# Designing a minibinder against a DUF4352 protein

The target is a DUF4352 domain-containing protein from Pseudomonadota.

Target sequence: MKAILMAFLSRTVLATVLLSTSALPHAANAQETANQPIASGYHSSGQATAEVSGVVADGDKLTVKVRFINAKEGGSVSTTLYTALSDKDYENDYYLLAGDKKYLLLKDSEGKPLAPASVSLFGNGHVVGVWHGVFPAPPKGQKVTLYIKGVEPLGPFAVPAE

Starting binder: MKEFTEDELKKIALKLGFSYMVQLRDGNIYLFTEKGYALKFKPSPDDPDKYIFVEAGKFDPFQ

Predicted complex (target, then binder):
Amino acid sequence: MKAILMAFLSRTVLATVLLSTSALPHAANAQETANQPIASGYHSSGQATAEVSGVVADGDKLTVKVRFINAKEGGSVSTTLYTALSDKDYENDYYLLAGDKKYLLLKDSEGKPLAPASVSLFGNGHVVGVWHGVFPAPPKGQKVTLYIKGVEPLGPFAVPAE
Amino acid sequence: MKEFTEDELKKIALKLGFSYMVQLRDGNIYLFTEKGYALKFKPSPDDPDKYIFVEAGKFDPFQ
């Protein structure tokens, strides 16, 4: 077990040879953009920027994907986005705003919001955290802004066509 | 079998060059590289504040 863990962790595997970034992004499907974030803003710690890296429509649901990027090359990041979601925090702190309408995180059959249970931002690499949330899909083409506690508003960006 | 606290996992991640850590809705903690390879740790059955290595593999951090 320990030897397997160490063998997997060889840093030589991190050869940044190629981003098989979708060399041919589909024109319509609103997948992640290959070169630029869809929206960006700072985390309140000053240690990271948040980037909307993907917006995926699937029927009546919209998934928004966020990467946290080290604010300084080689900087040491150590902060917490959250340790647990709560009903009040999730309603007031994590939502899409479309005009005057709030779209709240959907819940699974156990009542858990469709987002990570906890998120820590740390490390000295380029990406220091990720987040995602699943929301009811606003109308196609609707401009929305994502609100995450401790992060500048991320947007506006458009709800993609399916 | 070694059990780890979340703080120990953060230290391991930094020492070995992992990029970030997330706990997903399955309750597991994942130490990710930027390319989506991760070490998966489940909660210990004996101590909810400890975690046990399960496997390494490619995982979706947005699940």

Every structure here, and every rise, fall or lack of change in binding, is computed rather than measured.

## The binder's strands and the loop at position 25

Is Ala56→Pro in the binder a good idea or a bad idea for binding? Neither, really: predicted binding holds steady. Neither side chain keeps a lasting contact with the target from this spot on the fourth strand, although the binder shifts its position. The starting design stays.

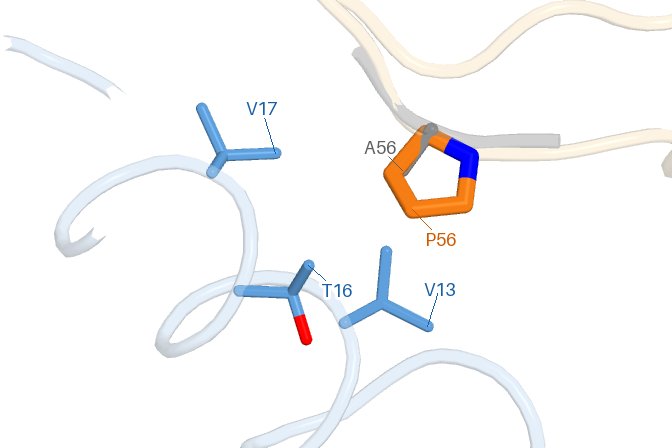
Ala56→Pro near target Val13, Thr16 and Val17, with the old binder overlaid on the new pose, the old side chain gray, the new one orange and target residues blue. Dashes in these pictures mark polar contacts in a single prediction; some don't hold up in repeat predictions, and the text doesn't count them.

How does Gly17→Met/Met21→Ile/Arg25→Tyr alter the interaction? The predicted interaction is greatly enhanced, and this becomes the best design so far. Binder position 17 remains out of steady contact, and Ile21 rests on target Phe122 as methionine did. Tyr25 trades arginine's salt bridge to target Asp108 for a hydrogen bond, lies along Lys112, Pro113 and Leu114, and adds a backbone hydrogen bond to Lys112.

Elsewhere, binder Ser19, Val22 and Gln23 gain contacts with target Val127, Val130 and Ser118 respectively, while binder Ala13 leaves Phe122. This round alone cannot say which mutation helps.

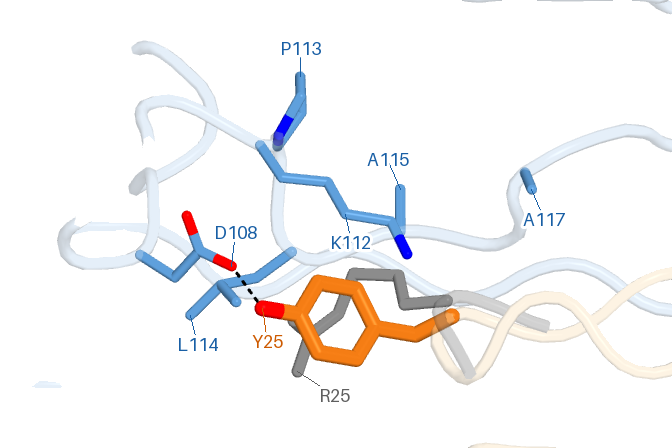
Arg25→Tyr beside target Asp108, Lys112, Pro113 and Leu114.

After Tyr20→Ser, does binding go down? Yes, predicted binding falls sharply. Tyr20, on the binder's first strand, covers target Val127, Val128, Gly129 and Val130. With serine, the binder cannot be placed reliably, probably because a small polar group cannot cover this nonpolar stretch. Tyr20 stays.

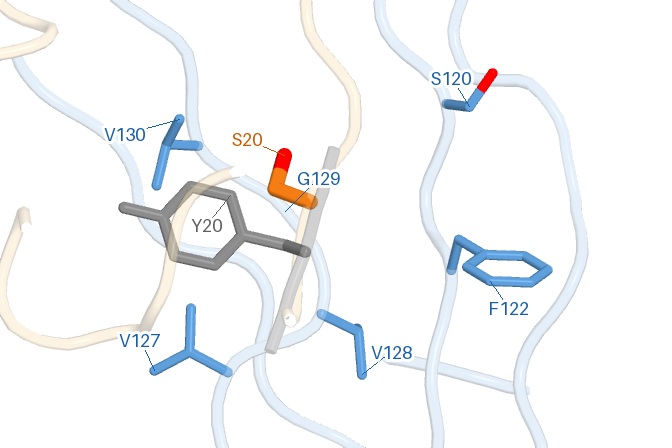
Tyr20→Ser against target Val127 through Val130.

In what direction, if any, does Phe4→Tyr/Gln23→Lys/Tyr25→His move binding? Steeply downward in the prediction, so the set is dropped. Binder position 4 has no lasting contact either way. Lys23 keeps the backbone pairing with target Ala117 and Ser118 but loses glutamine's side-chain hydrogen bond to Ser118. His25 still bonds to target Asp108, but the backbone bond to Lys112 gives way to a bond to Pro113's backbone. Either change could contribute.

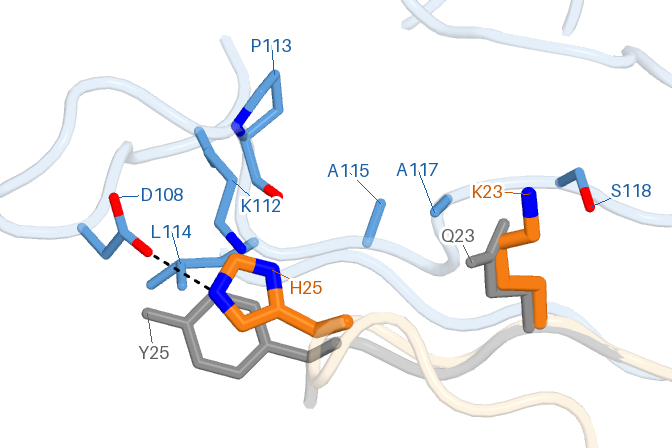
Tyr25→His and Gln23→Lys near target Asp108, Pro113 and Ser118, with the old binder overlaid on the new pose.

Is Tyr25→Asp a good idea or a bad one? A bad idea: predicted binding drops heavily, and tyrosine stays. The contacts along the target loop give way to an uncertain placement. Aspartate would put a negative charge beside target Asp108, so repulsion is a likely cause.

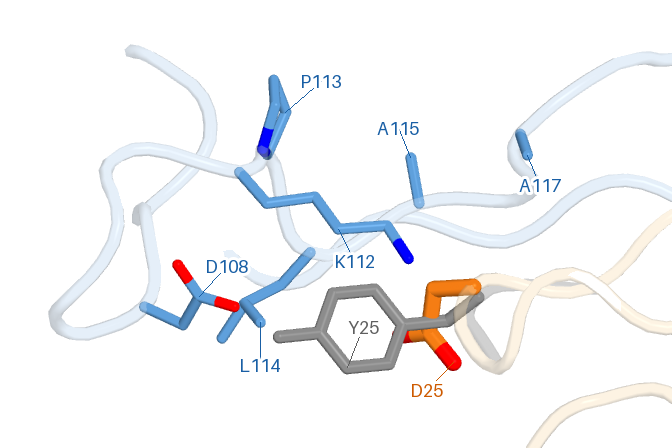
Tyr25→Asp, overlaid on the earlier pose, near target Asp108 and Lys112.

## The binder's tail, first strand and helix

How does Phe62→Thr change the interaction? It is predicted to be greatly diminished. Phe62, in the binder's tail, nestles against target Lys65, Val130, Trp131 and His132. Threonine yields no dependable bound structure, which suggests that this patch needs a broad nonpolar surface. Phe62 is retained.

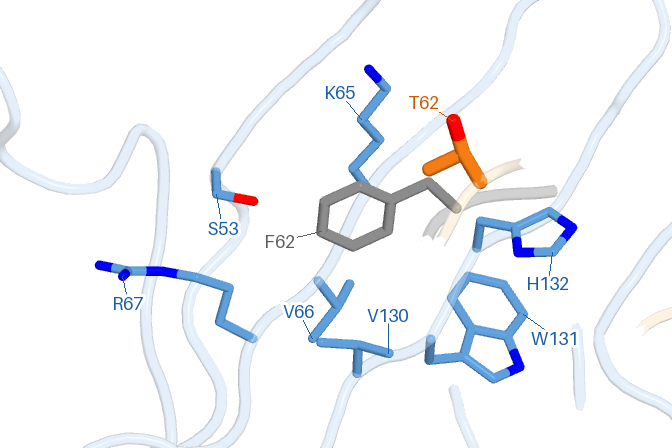
Phe62→Thr among target Lys65, Val130, Trp131 and His132.

Does binding fall after Leu14→Glu/Val22→Gln/Gln23→Lys? Yes, modelled binding falls a long way, and none is kept. Beforehand, binder Leu14 touches target Phe122, Val22 touches Val130, and Gln23 bonds to Ser118. Afterward, the arrangement is uncertain. Making hydrophobic contacts polar is plausibly costly, but that cannot be separated from the change at position 23.

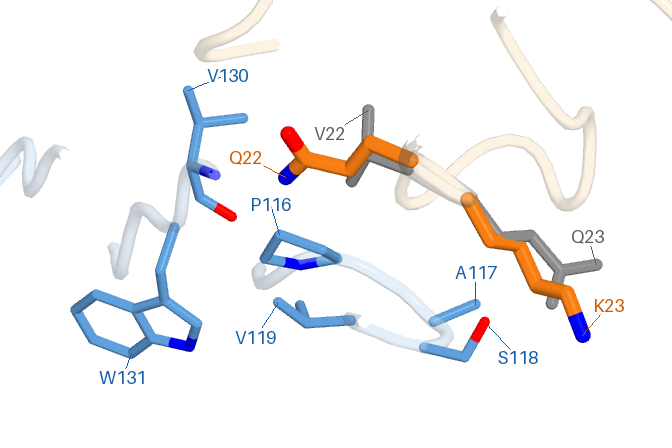
Gln23→Lys and Val22→Gln, overlaid on the earlier pose, near target Ala117, Ser118 and Val130.

Which way, if any, does Lys10→Ser/Leu24→Phe/Phe62→Tyr move binding? Far downward, by prediction, so these are discarded. In the best design so far, Lys10 bonds to target Ser120 and leans on Phe122, Leu24 grazes target Pro116 and Ala117, and Phe62 sits by target Trp131. The variant has no trustworthy placement. Lost reach, added bulk or the new ring hydroxyl could each be responsible.

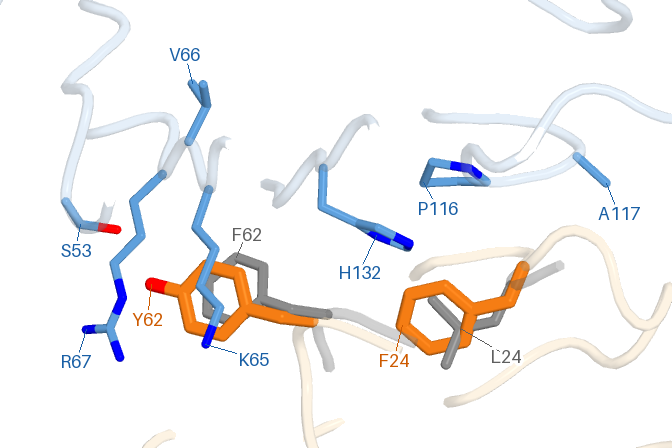
Phe62→Tyr and Leu24→Phe, overlaid on the earlier pose, near target Lys65, Pro116, Ala117 and His132.

Is Leu14→Asn a good or a bad move for binding? A bad one: predicted affinity drops steeply. Leucine on the binder's helix presses against target Phe122, whereas asparagine only brushes it. Binder Ala13 regains contact with that ring, but this apparently cannot replace leucine's hydrophobic surface. Leu14 stays.

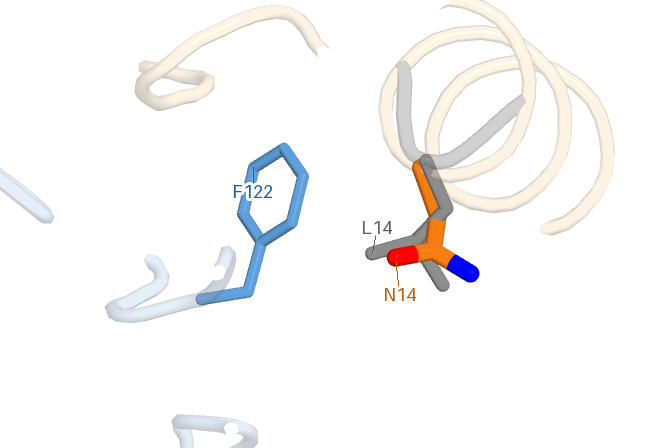
Leu14→Asn beside target Phe122, with the old binder overlaid on the new pose.

## The target's Asp108 loop and Val127–His132 stretch

What does Tyr25→Arg do to the interaction? It enhances the predicted interaction and is carried forward. Arginine gives up tyrosine's contact with target Pro113 and the backbone bond to Lys112, but still lies against Lys112 and Leu114 and restores the salt bridge to Asp108. Charge pairing seems worth more here than the ring's packing.

The binder now differs from the start only by Gly17→Met/Met21→Ile, so the earlier gain belongs to one or both of those mutations. Their own contacts do not explain it.

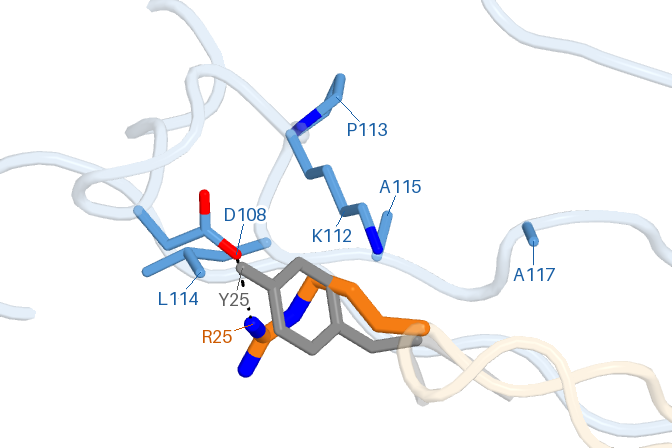
Tyr25→Arg near target Asp108, Lys112 and Leu114, with the old binder overlaid on the new pose.

Does Tyr20→Glu lower binding? Yes, computed binding is far weaker, and tyrosine stays. Its ring spans target Val127 through Val130, while the glutamate variant finds no convincing fit. As with serine, losing the ring is the likely problem, and a charge among valines may add to it.

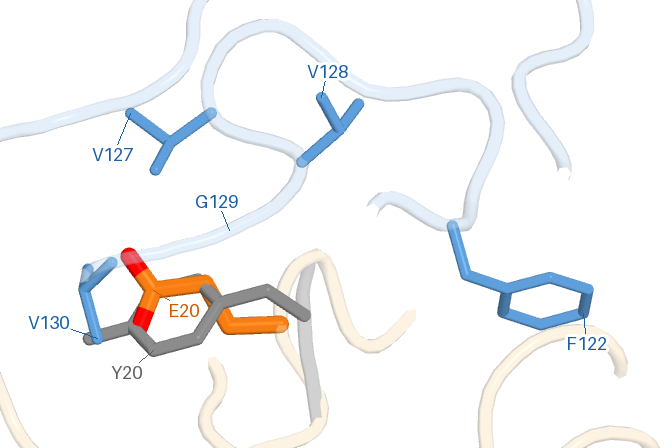
Tyr20→Glu, overlaid on the earlier pose, against target Val127 through Val130.

In what direction, if any, does Pro61→Lys shift binding? Sharply downward in the model, so proline is kept. Binder Pro61 only skims target Val130 and His132, yet lysine leaves the complex poorly defined. Such light contacts do not explain the loss. Proline's rigid backbone may help position neighboring Phe62.

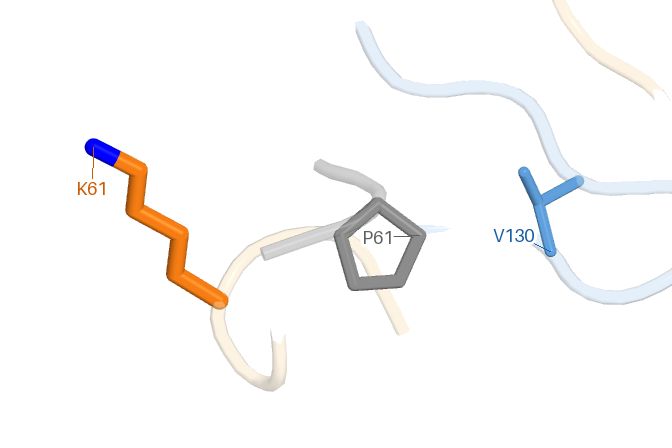
Pro61→Lys, overlaid on the earlier pose, near target Val130.

Is Lys15→Asp/Gln23→Lys/Phe62→Leu a good idea or a bad idea? A bad idea: predicted binding is much weaker, and the set is rejected. Binder position 15 has no steady contact before or after. Lys23 again lacks the side-chain bond to target Ser118, and Leu62 holds target Lys65 and His132 but loses Val130 and Trp131. Binder Ser19 and Val22 also let go of target Val127 and Val130, so the disruption extends beyond the mutated sites.

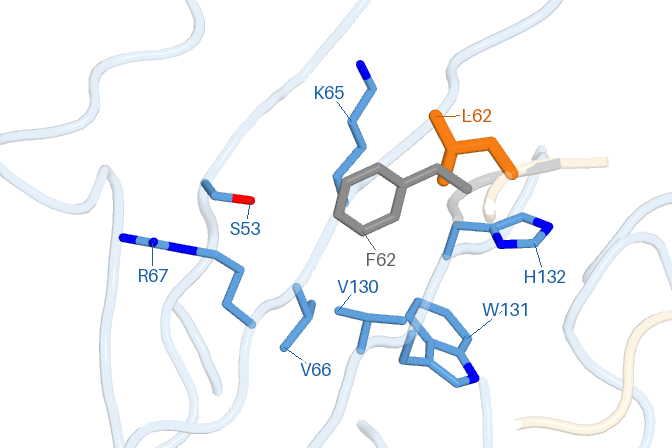
Phe62→Leu near target Lys65, Val130, Trp131 and His132.

How does Phe62→Leu alone alter the interaction? The predicted interaction is greatly diminished, so Phe62 stays. Where phenylalanine packs into the target's Trp131 patch and bonds through its backbone to His132, leucine gives no reliable placement. Hydrophobicity alone seems insufficient, and the ring's size and flatness probably matter.

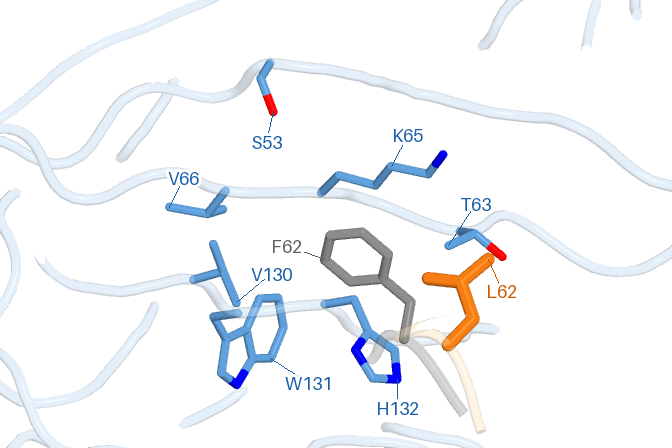
Phe62→Leu with target Thr63, Lys65, Val130 and His132.

## The binder's helix and fourth strand

After Ala13→Leu, does binding go down? No, predicted binding goes up, giving a new best design so far. Alanine has no steady contact, but leucine reaches from the helix to target Phe122, probably burying more of that ring. Elsewhere, binder Glu34 gains a salt bridge to target Arg67, while binder Gln23 loses its side-chain bond to Ser118, so that bond appears dispensable here.

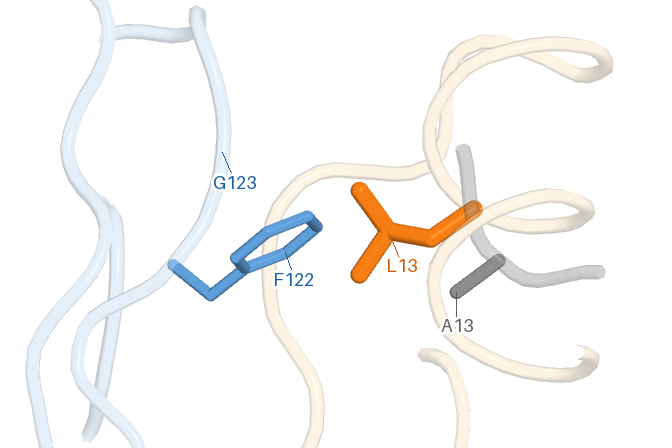
Ala13→Leu beside target Phe122 and Gly123.

Which way, if any, does Gly57→Ala move binding? Neither way: predicted binding stays about level. This position on the binder's fourth strand makes no lasting target contact with either residue. The salt bridge from binder Glu34 to target Arg67 disappears, which suggests it contributes little. The mutation is not kept.

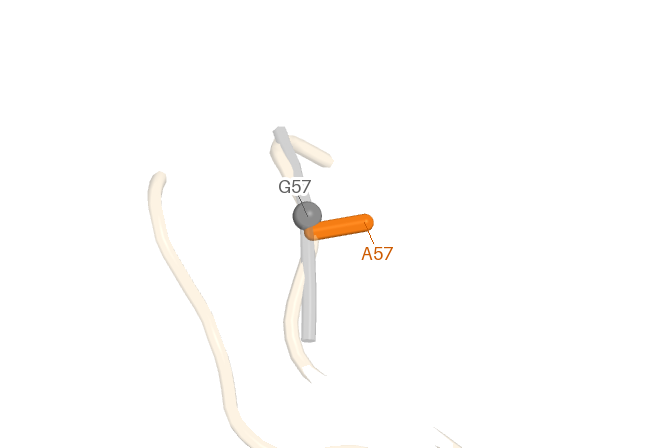
Gly57→Ala, with no target residue close enough to draw.

## The whole interface

The best design overall carries Ala13→Leu/Gly17→Met/Met21→Ile. It is predicted to bind far better than the start, with a confidently modelled interface.

Final binder: MKEFTEDELKKILLKLMFSYIVQLRDGNIYLFTEKGYALKFKPSPDDPDKYIFVEAGKFDPFQ

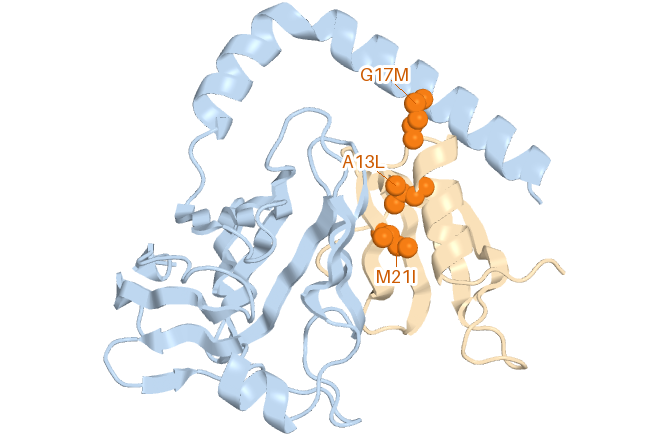
The final complex, with the target pale blue, the binder pale orange and side chains that differ from the start as orange spheres.

The predictions favor aromatic anchors on the binder: Tyr20 across target Val127 through Val130, and Phe62, preceded by Pro61, against target Lys65, Val130, Trp131 and His132. They favor leucines at binder positions 13 and 14 around target Phe122, a positive Arg25 opposite target Asp108, and the Met17 and Ile21 pair.

Binder Val22 adds nonpolar packing, and Gln23 pairs its backbone with target Ala117 and Ser118, though neither is mutated alone. Binder Leu16, Phe18, Leu39 and Phe53 also meet a helical target patch of Leu5, Met6 and Leu9, whose importance is untested.

The predictions argue against small polar or acidic replacements for Tyr20, a polar residue at 14, a negative charge at 25, lysine at 61 and loss of the ring at 62. Lysine at 23 is also suspect, though it appears only alongside other mutations.